Substitutions in a nanobody designed against a MarR family transcriptional regulator

The target is a MarR family transcriptional regulator: MNERKLPTMYGLAESDPDQNLIKREGVSPEALEQIDRIMAEMGRMRRLEREIMRNSQSFMKLNETDMRALRMLISAKHAGTAVTPGQLARYLGISSASVTKMIDRLIEGEHVARRPHPTDRRSWCIEVTGPTHLMARQQVGRHHAQRFEVAREFTDAEREVIIRFLARTSDAMEDSMNGAQTALDDQGKEPEAGQS

Starting nanobody, numbered sequentially along the chain: EVQLVESGGGLVQPGGSLRLSCAASGRTFSNYPMGWYRQAPGKGRELVAGIFWDGSITGYADSVKGRFTISRDNAKNTLYLQMNSLRPEDTAVYYCAFNDIDANPFFLGFYVYWGQGTLVTVSS

The two are predicted to dock like this:
Amino acid sequence: MNERKLPTMYGLAESDPDQNLIKREGVSPEALEQIDRIMAEMGRMRRLEREIMRNSQSFMKLNETDMRALRMLISAKHAGTAVTPGQLARYLGISSASVTKMIDRLIEGEHVARRPHPTDRRSWCIEVTGPTHLMARQQVGRHHAQRFEVAREFTDAEREVIIRFLARTSDAMEDSMNGAQTALDDQGKEPEAGQS
Amino acid sequence: EVQLVESGGGLVQPGGSLRLSCAASGRTFSNYPMGWYRQAPGKGRELVAGIFWDGSITGYADSVKGRFTISRDNAKNTLYLQMNSLRPEDTAVYYCAFNDIDANPFFLGFYVYWGQGTLVTVSS
Repeated sequence: MNERKLPTMYGLAESDPDQNLIKREGVSPEALEQIDRIMAEMGRMRRLEREIMRNSQSFMKLNETDMRALRMLISAKHAGTAVTPGQLARYLGISSASVTKMIDRLIEGEHVARRPHPTDRRSWCIEVTGPTHLMARQQVGRHHAQRFEVAREFTDAEREVIIRFLARTSDAMEDSMNGAQTALDDQGKEPEAGQS
Repeated sequence: EVQLVESGGGLVQPGGSLRLSCAASGRTFSNYPMGWYRQAPGKGRELVAGIFWDGSITGYADSVKGRFTISRDNAKNTLYLQMNSLRPEDTAVYYCAFNDIDANPFFLGFYVYWGQGTLVTVSS
């Protein structure tokens, strides 16, 4: 049996049998199956990316916050800016003590180094090391090459359909976040009873 | 769809000033470092100025330090470059860019999004 183990995600027939979330009138059984397969494959990609990260020898001792810190520091270096521990803590939303422990761990792992601040000799900035910066660039290049080869195999029309799906899904997700934030802001006021 | 649109370029005499703007549409980028880059004919693209996500840190290429000022208005999703004391060697196409560090949370790498550019010509 080469049946893929789907993650904990089920199709709409199993997860929303009474159609409370999504009305499915006029959608053929074949279309529902195709839509379910799209969702399952997106979930599988997400899990595989997470597994690849966890299994990377370079990142086995890094937590999610460490990764966010490194990406910001690499990005800041790319943009020619020097980041102090306090600015990093503010970006991450963590305490001064927590950022100090993180920086010490990252220095021990040879991912960052302390440097004198370029314009304030009394302060420190945190700089990503050359090997870690190179590794980050190689990750982007390798990931791009792999996806490029897959995309090359499709026809022009098929790629346009894929682009449309990804773009519209991203737009919908962004709209949902904005709508949820607007609703939360309105909930900070008393909910209004009855809409006219 | 993310779009970065630069504006404010043009022809200016040496010693003059220009203010470049970069407006983003399609999403908010207030959590991202940004920068201005330039490319003179026949040369590679080089960093001119960079700015931290909240505007609290800036950096400049030595060739423009003291003459150029980068700033951002996160409420308007707009990046600025004030260029003073312009010189002929500042002639280039200027690009804004931001680093999408959230594109893949499992990688250290990130994608850089580029605008289409705005031409600045400094000439008598």

All structures and binding effects here are computational predictions, not measurements.

1. G50S+N104H gives a predicted loss relative to the starting nanobody, which remains the parent sequence. G50, in CDR2, lies lightly against target A79 and T81, while N104, in CDR3, grazes target R71 and H143. The variant has no reliable modelled pose. Both replacements are larger, so crowding is possible at either site.

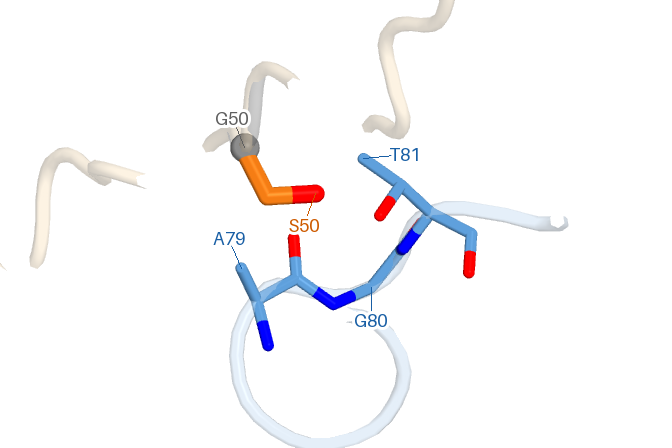
G50S overlaid on the parent's pose near target A79, G80 and T81, with the old side chain in gray, the new one in orange and target residues in blue. The close-ups each come from a single predicted structure, whose polar contacts are dashed; the description keeps to bonds found in a majority of the models.

2. L108D+G109D is predicted to diminish binding sharply, and no convincing pose emerges. In the parent sequence, CDR3 residue L108 rests against target M67, L70 and A136, and its backbone hydrogen-bonds to target Q139. G109 brushes target A136 and V140, among others. Two carboxylates would be costly to bury on such a nonpolar surface, which probably explains the result.

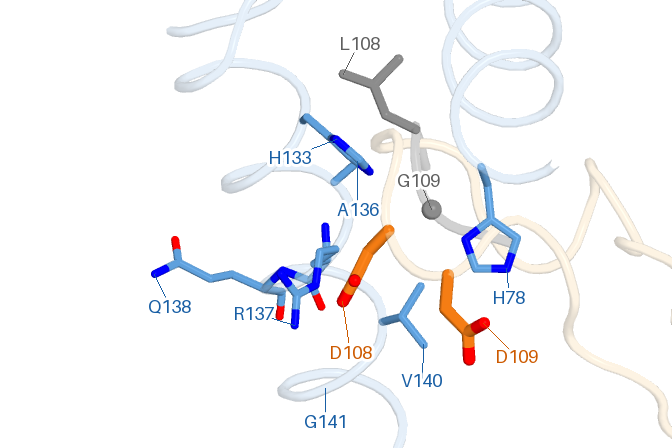
L108D+G109D overlaid on the parent's pose, with target residues including H133, A136, R137 and V140.

3. With N31R+V112I, predicted binding is essentially unchanged, and the parent sequence stays. N31, in CDR1, only skims target M72 and Y91, and arginine keeps just the faint Y91 contact. In CDR3, V112 grazes target H78, whereas isoleucine makes no lasting contact. Both side chains seem peripheral.

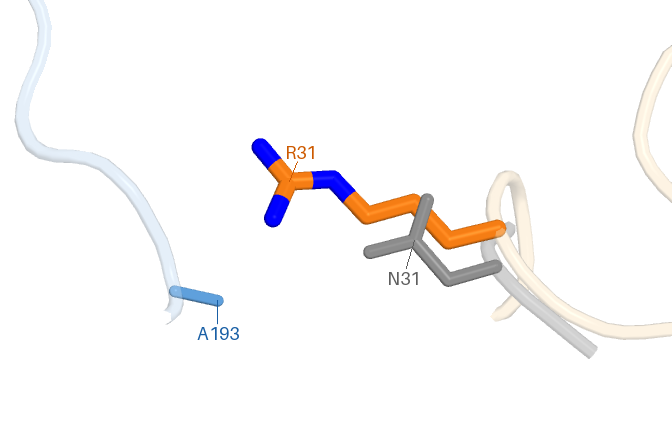
N31R, shown with target A193.

4. I57T+F110P produces a predicted gain and becomes the parent sequence. In CDR2, I57 lay against target T81, A82, V83 and Q87; the smaller, more polar threonine keeps only Q87. In CDR3, proline retains the contact F110 had with target I74 and trades S75 for H78. Binder P33 and F52 also reach target A76, and binder S56 gains a hydrogen bond to target Q87. Shedding bulk may let the nanobody settle differently, and proline may stiffen the loop, but neither substitution can be credited separately.

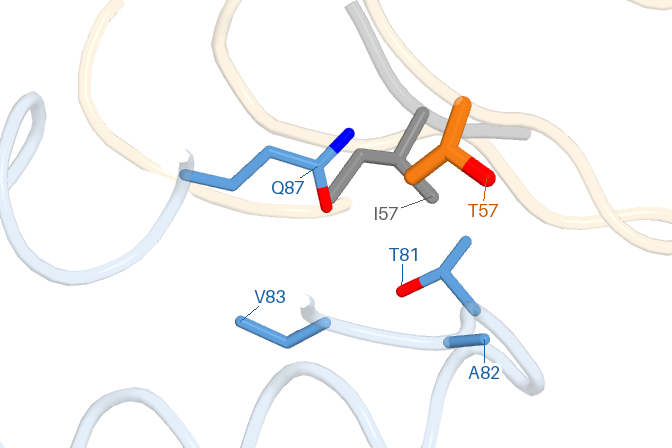
I57T beside target T81, A82, V83 and Q87.

5. For G26S+F106R the predicted effect is negative, so neither is kept. Position 26, in CDR1, has no persistent target contact as glycine or serine. F106, in CDR3, lies along a target helix at E49, R50 and M53, and arginine keeps only M53. Losing the ring's broad packing surface is the likelier cause, though an effect of G26S on loop shape cannot be excluded.

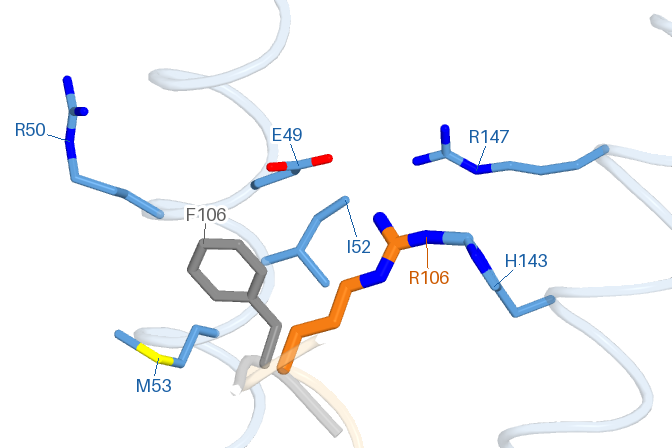
F106R with nearby target residues, including E49, R50 and M53.

6. G59L alone causes a large predicted loss and leaves the complex without a dependable pose. G59, in CDR2, only just meets the target loop at G80 and T81. Light contact need not mean spare room: leucine may collide with that loop, or the binder's backbone may need glycine's flexibility.

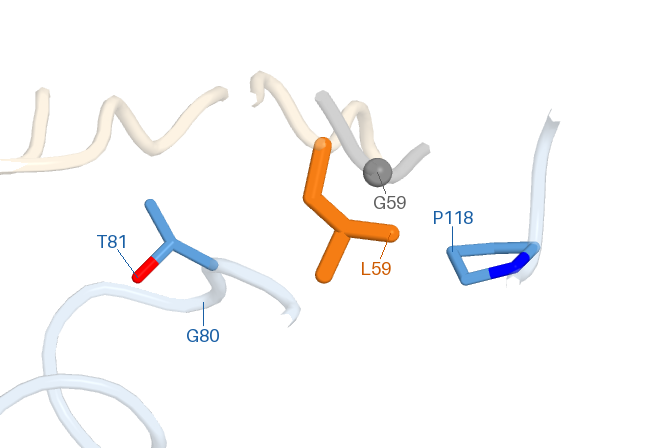
G59L next to target G80, T81 and P118.

7. N99S+F106I underperforms badly in silico, with no trustworthy pose. In the parent sequence, CDR3 residue N99 sits against target S75 and H78 and hydrogen-bonds to both, including the S75 backbone. Serine may be too short to do the same, while branched isoleucine may not cover target E49, R50 and M53 as F106 does. Either could be responsible.

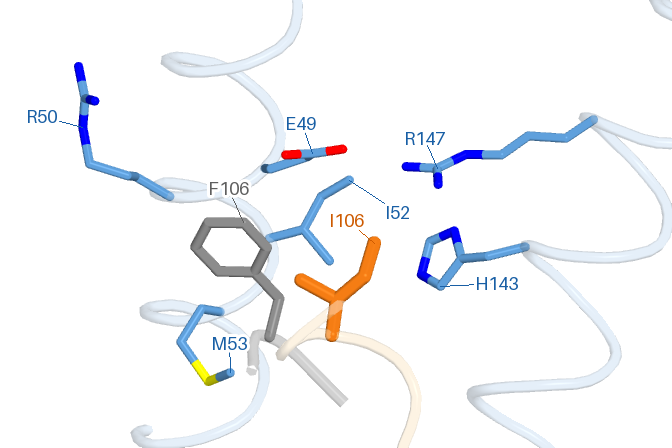
F106I with surrounding target residues, including E49, R50, I52 and M53.

8. Predicted binding is reduced by S56T+L108S, and the pair is dropped. In CDR2, threonine preserves the hydrogen bond from S56 to target Q87, and binder T57 adds another. Serine at 108, however, loses leucine's packing with target M60, M67, L70 and A136, along with the backbone bond to Q139. That points to L108S, and suggests that an extra polar contact cannot replace a hydrophobic anchor.

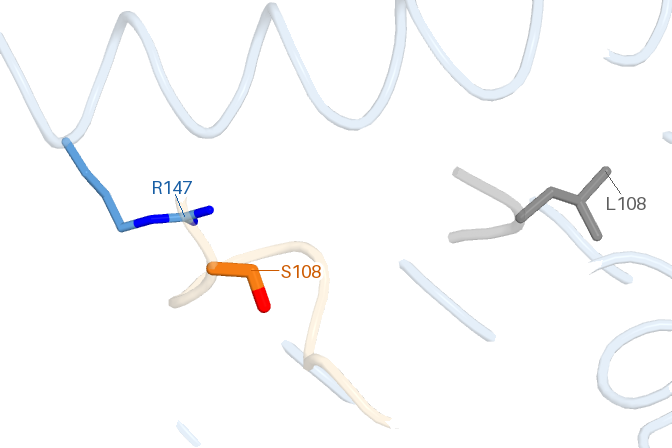
L108S with target R147, the parent nanobody overlaid on the variant's pose.

9. W53V is predicted to diminish binding greatly, and its pose is uncertain. W53, in CDR2, leans on target Y91. Valine has neither the reach nor the flat aromatic face of tryptophan, so it probably cannot maintain that contact. Because the substitution comes alone, the loss can be assigned to this position.

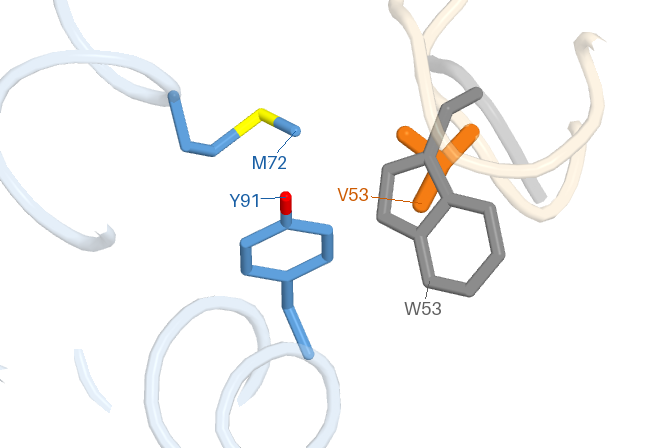
W53V near target M72 and Y91.

10. I101L+F106M gives a large predicted loss, with no well-defined pose. I101, in CDR3, nestles against target R71 and M72, and F106 covers target E49, R50 and M53. Both replacements stay hydrophobic, but leucine moves the branch point and methionine swaps a rigid ring for a flexible chain. Shape therefore seems to matter at one or both sites.

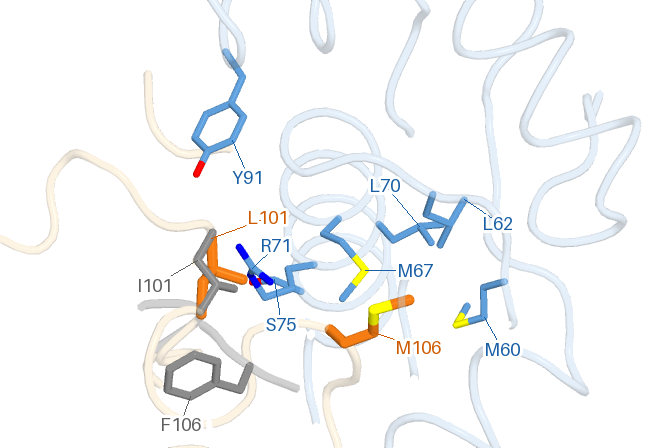
I101L+F106M overlaid on the parent's pose, with target residues including M67, L70, R71 and Y91.

11. The predicted effect of T57L+L108M is strongly negative, and the variant cannot be placed with confidence. Leucine puts nonpolar bulk where T57 meets target Q87. Methionine is longer and more flexible than L108 and may fit poorly among target M60, M67, L70 and A136. The parent's contacts do not reveal why such modest changes cost so much.

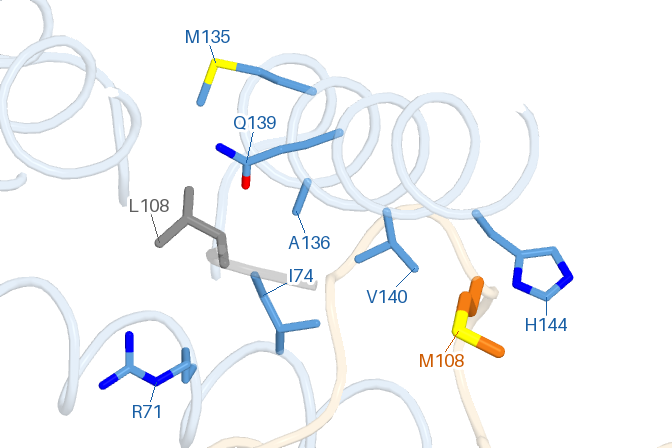
L108M overlaid on the parent's pose, with target residues including I74, A136, Q139 and V140.

12. P33L+G59V falls far below the parent sequence in silico and yields no reliable pose. P33, in CDR1, sits against target M72, S75 and A76, and G59 borders target G80 and T81. Since G59L alone gave a large predicted loss, valine at 59 could be enough to explain this one. The variant says little about position 33.

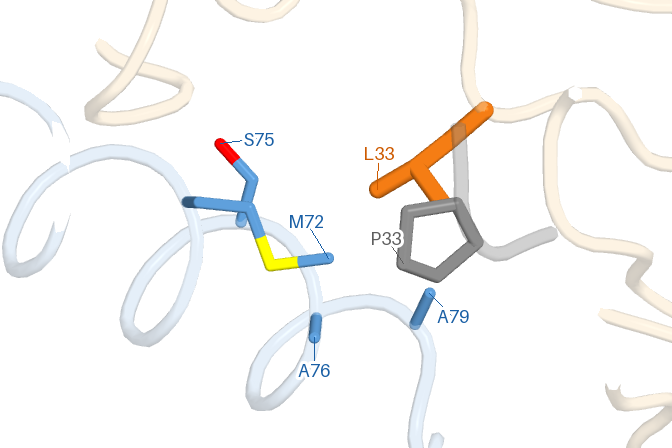
P33L facing target M72, S75, A76 and A79.

13. With N99G, predicted binding is greatly reduced and no credible pose is found. Glycine removes the side chain that packed against and hydrogen-bonded to target S75 and H78, and it may also loosen the base of CDR3. This shows that trimming position 99 is enough for a predicted loss, without separating the roles of bulk and polarity.

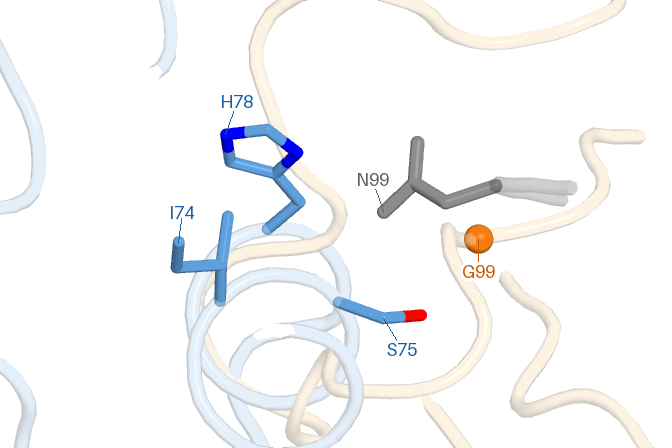
N99G overlaid on the parent's pose beside target I74, S75 and H78.

14. N99W+G109M is predicted to boost binding and becomes the parent sequence. Tryptophan gives up asparagine's hydrogen bonds but covers target S75, H78 and A79, suggesting that filling this space can stand in for polar bonding. Where G109 merely brushed target A136 and V140, methionine packs against both, plus I74, H78 and R137. Hydrogen bonds involving the backbone appear from binder E1, N31 and G50 to target E174, Y91 and A79, respectively, while binder P33 and F52 lose target A76. The added packing plausibly drives the gain, though each substitution's share is unknown.

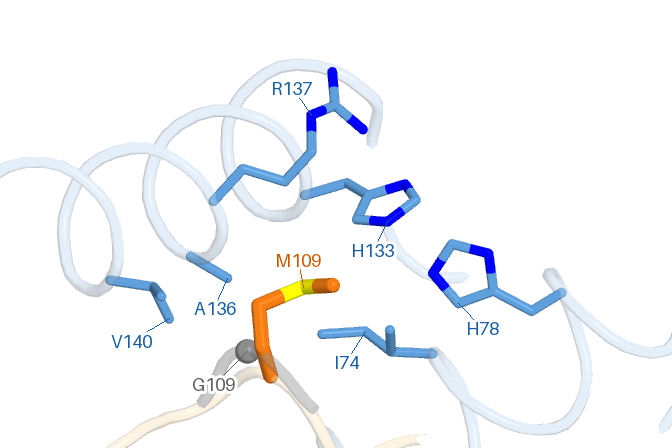
G109M among target I74, H78, H133, A136, R137 and V140.

15. F107L leaves predicted binding about the same and is not carried forward. F107, in CDR3, lies against target Q139, V140 and H143, and its backbone hydrogen-bonds to target R71. Leucine keeps the backbone bond and the Q139 packing. Elsewhere, binder T57 regains packing with target Q87, and binder L108 loses it with target I74. The ring appears dispensable, perhaps because the backbone does much of the work.

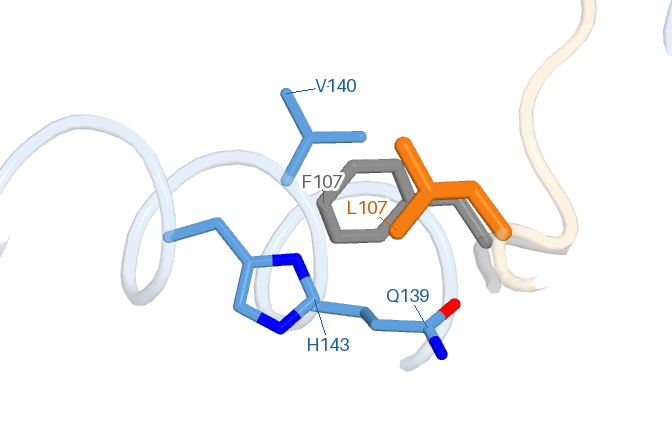
F107L alongside target Q139, V140 and H143.

16. P33I outperforms the parent sequence in silico and is kept. Proline touched target M72 and S75; isoleucine holds both and recovers A76. Binder F52 gains target T81, binder I101 gains target R68, and binder T57 hydrogen-bonds to target Q87, although binder L108 loses target I74. The larger hydrophobic side chain probably fills the space against this helix more completely.

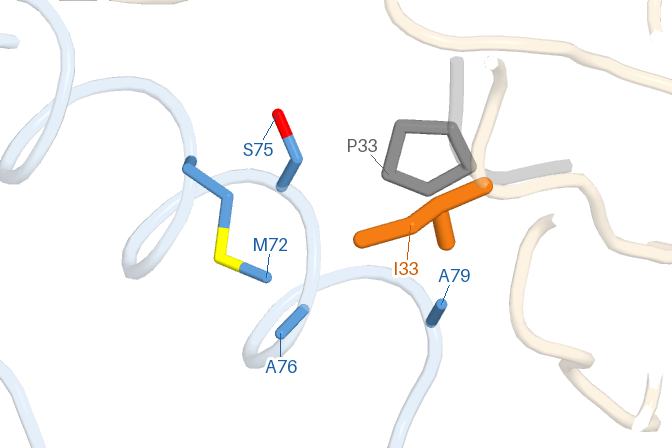
P33I against target M72, S75, A76 and A79.

The best design is P33I+I57T+N99W+G109M+F110P. Its predicted binding is far better than that of the starting nanobody, with moderate confidence in the modelled interface.

Final sequence: EVQLVESGGGLVQPGGSLRLSCAASGRTFSNYIMGWYRQAPGKGRELVAGIFWDGSTTGYADSVKGRFTISRDNAKNTLYLQMNSLRPEDTAVYYCAFWDIDANPFFLMPYVYWGQGTLVTVSS

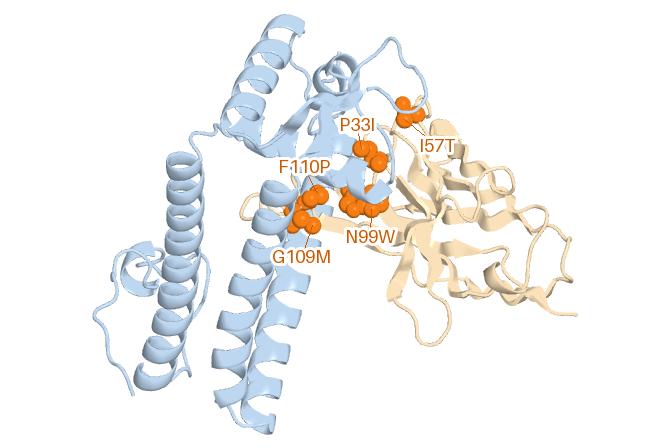
The whole final complex, with the target in pale blue, the nanobody in pale orange and the side chains that differ from the start as orange spheres.

For this target, the predictions favor well-fitted hydrophobic packing along the helix from M67 to A79 and the helical surface from A136 to H143. In CDR3, that means leucine at 108 against target M67, L70 and A136, and methionine at 109 against target I74, A136, R137 and V140. Position 99 needs enough side chain to reach target S75 and H78, with tryptophan favored in combination with M109. I101 and F106 are worth retaining, although both were only changed in pairs, while 107 accepts phenylalanine or leucine. Backbone hydrogen bonds from this loop to target R71 and Q139 accompany the packing.

In CDR1 and CDR2, the predictions favor isoleucine at 33 against target M72, S75 and A76, and a large aromatic at 53 beside target Y91. The neighboring edge is more polar: binder D54 forms a salt bridge with target R90, and binder S56 and T57 hydrogen-bond to target Q87. T57 is supported only as a pair with binder P110.

The predictions argue against bulk at binder G59, and less certainly at G50, where the nanobody passes close to target A79 through T81. They also disfavor shrinking binder positions 53 or 99, putting a small polar residue at 108, or placing acidic residues at 108 and 109 together.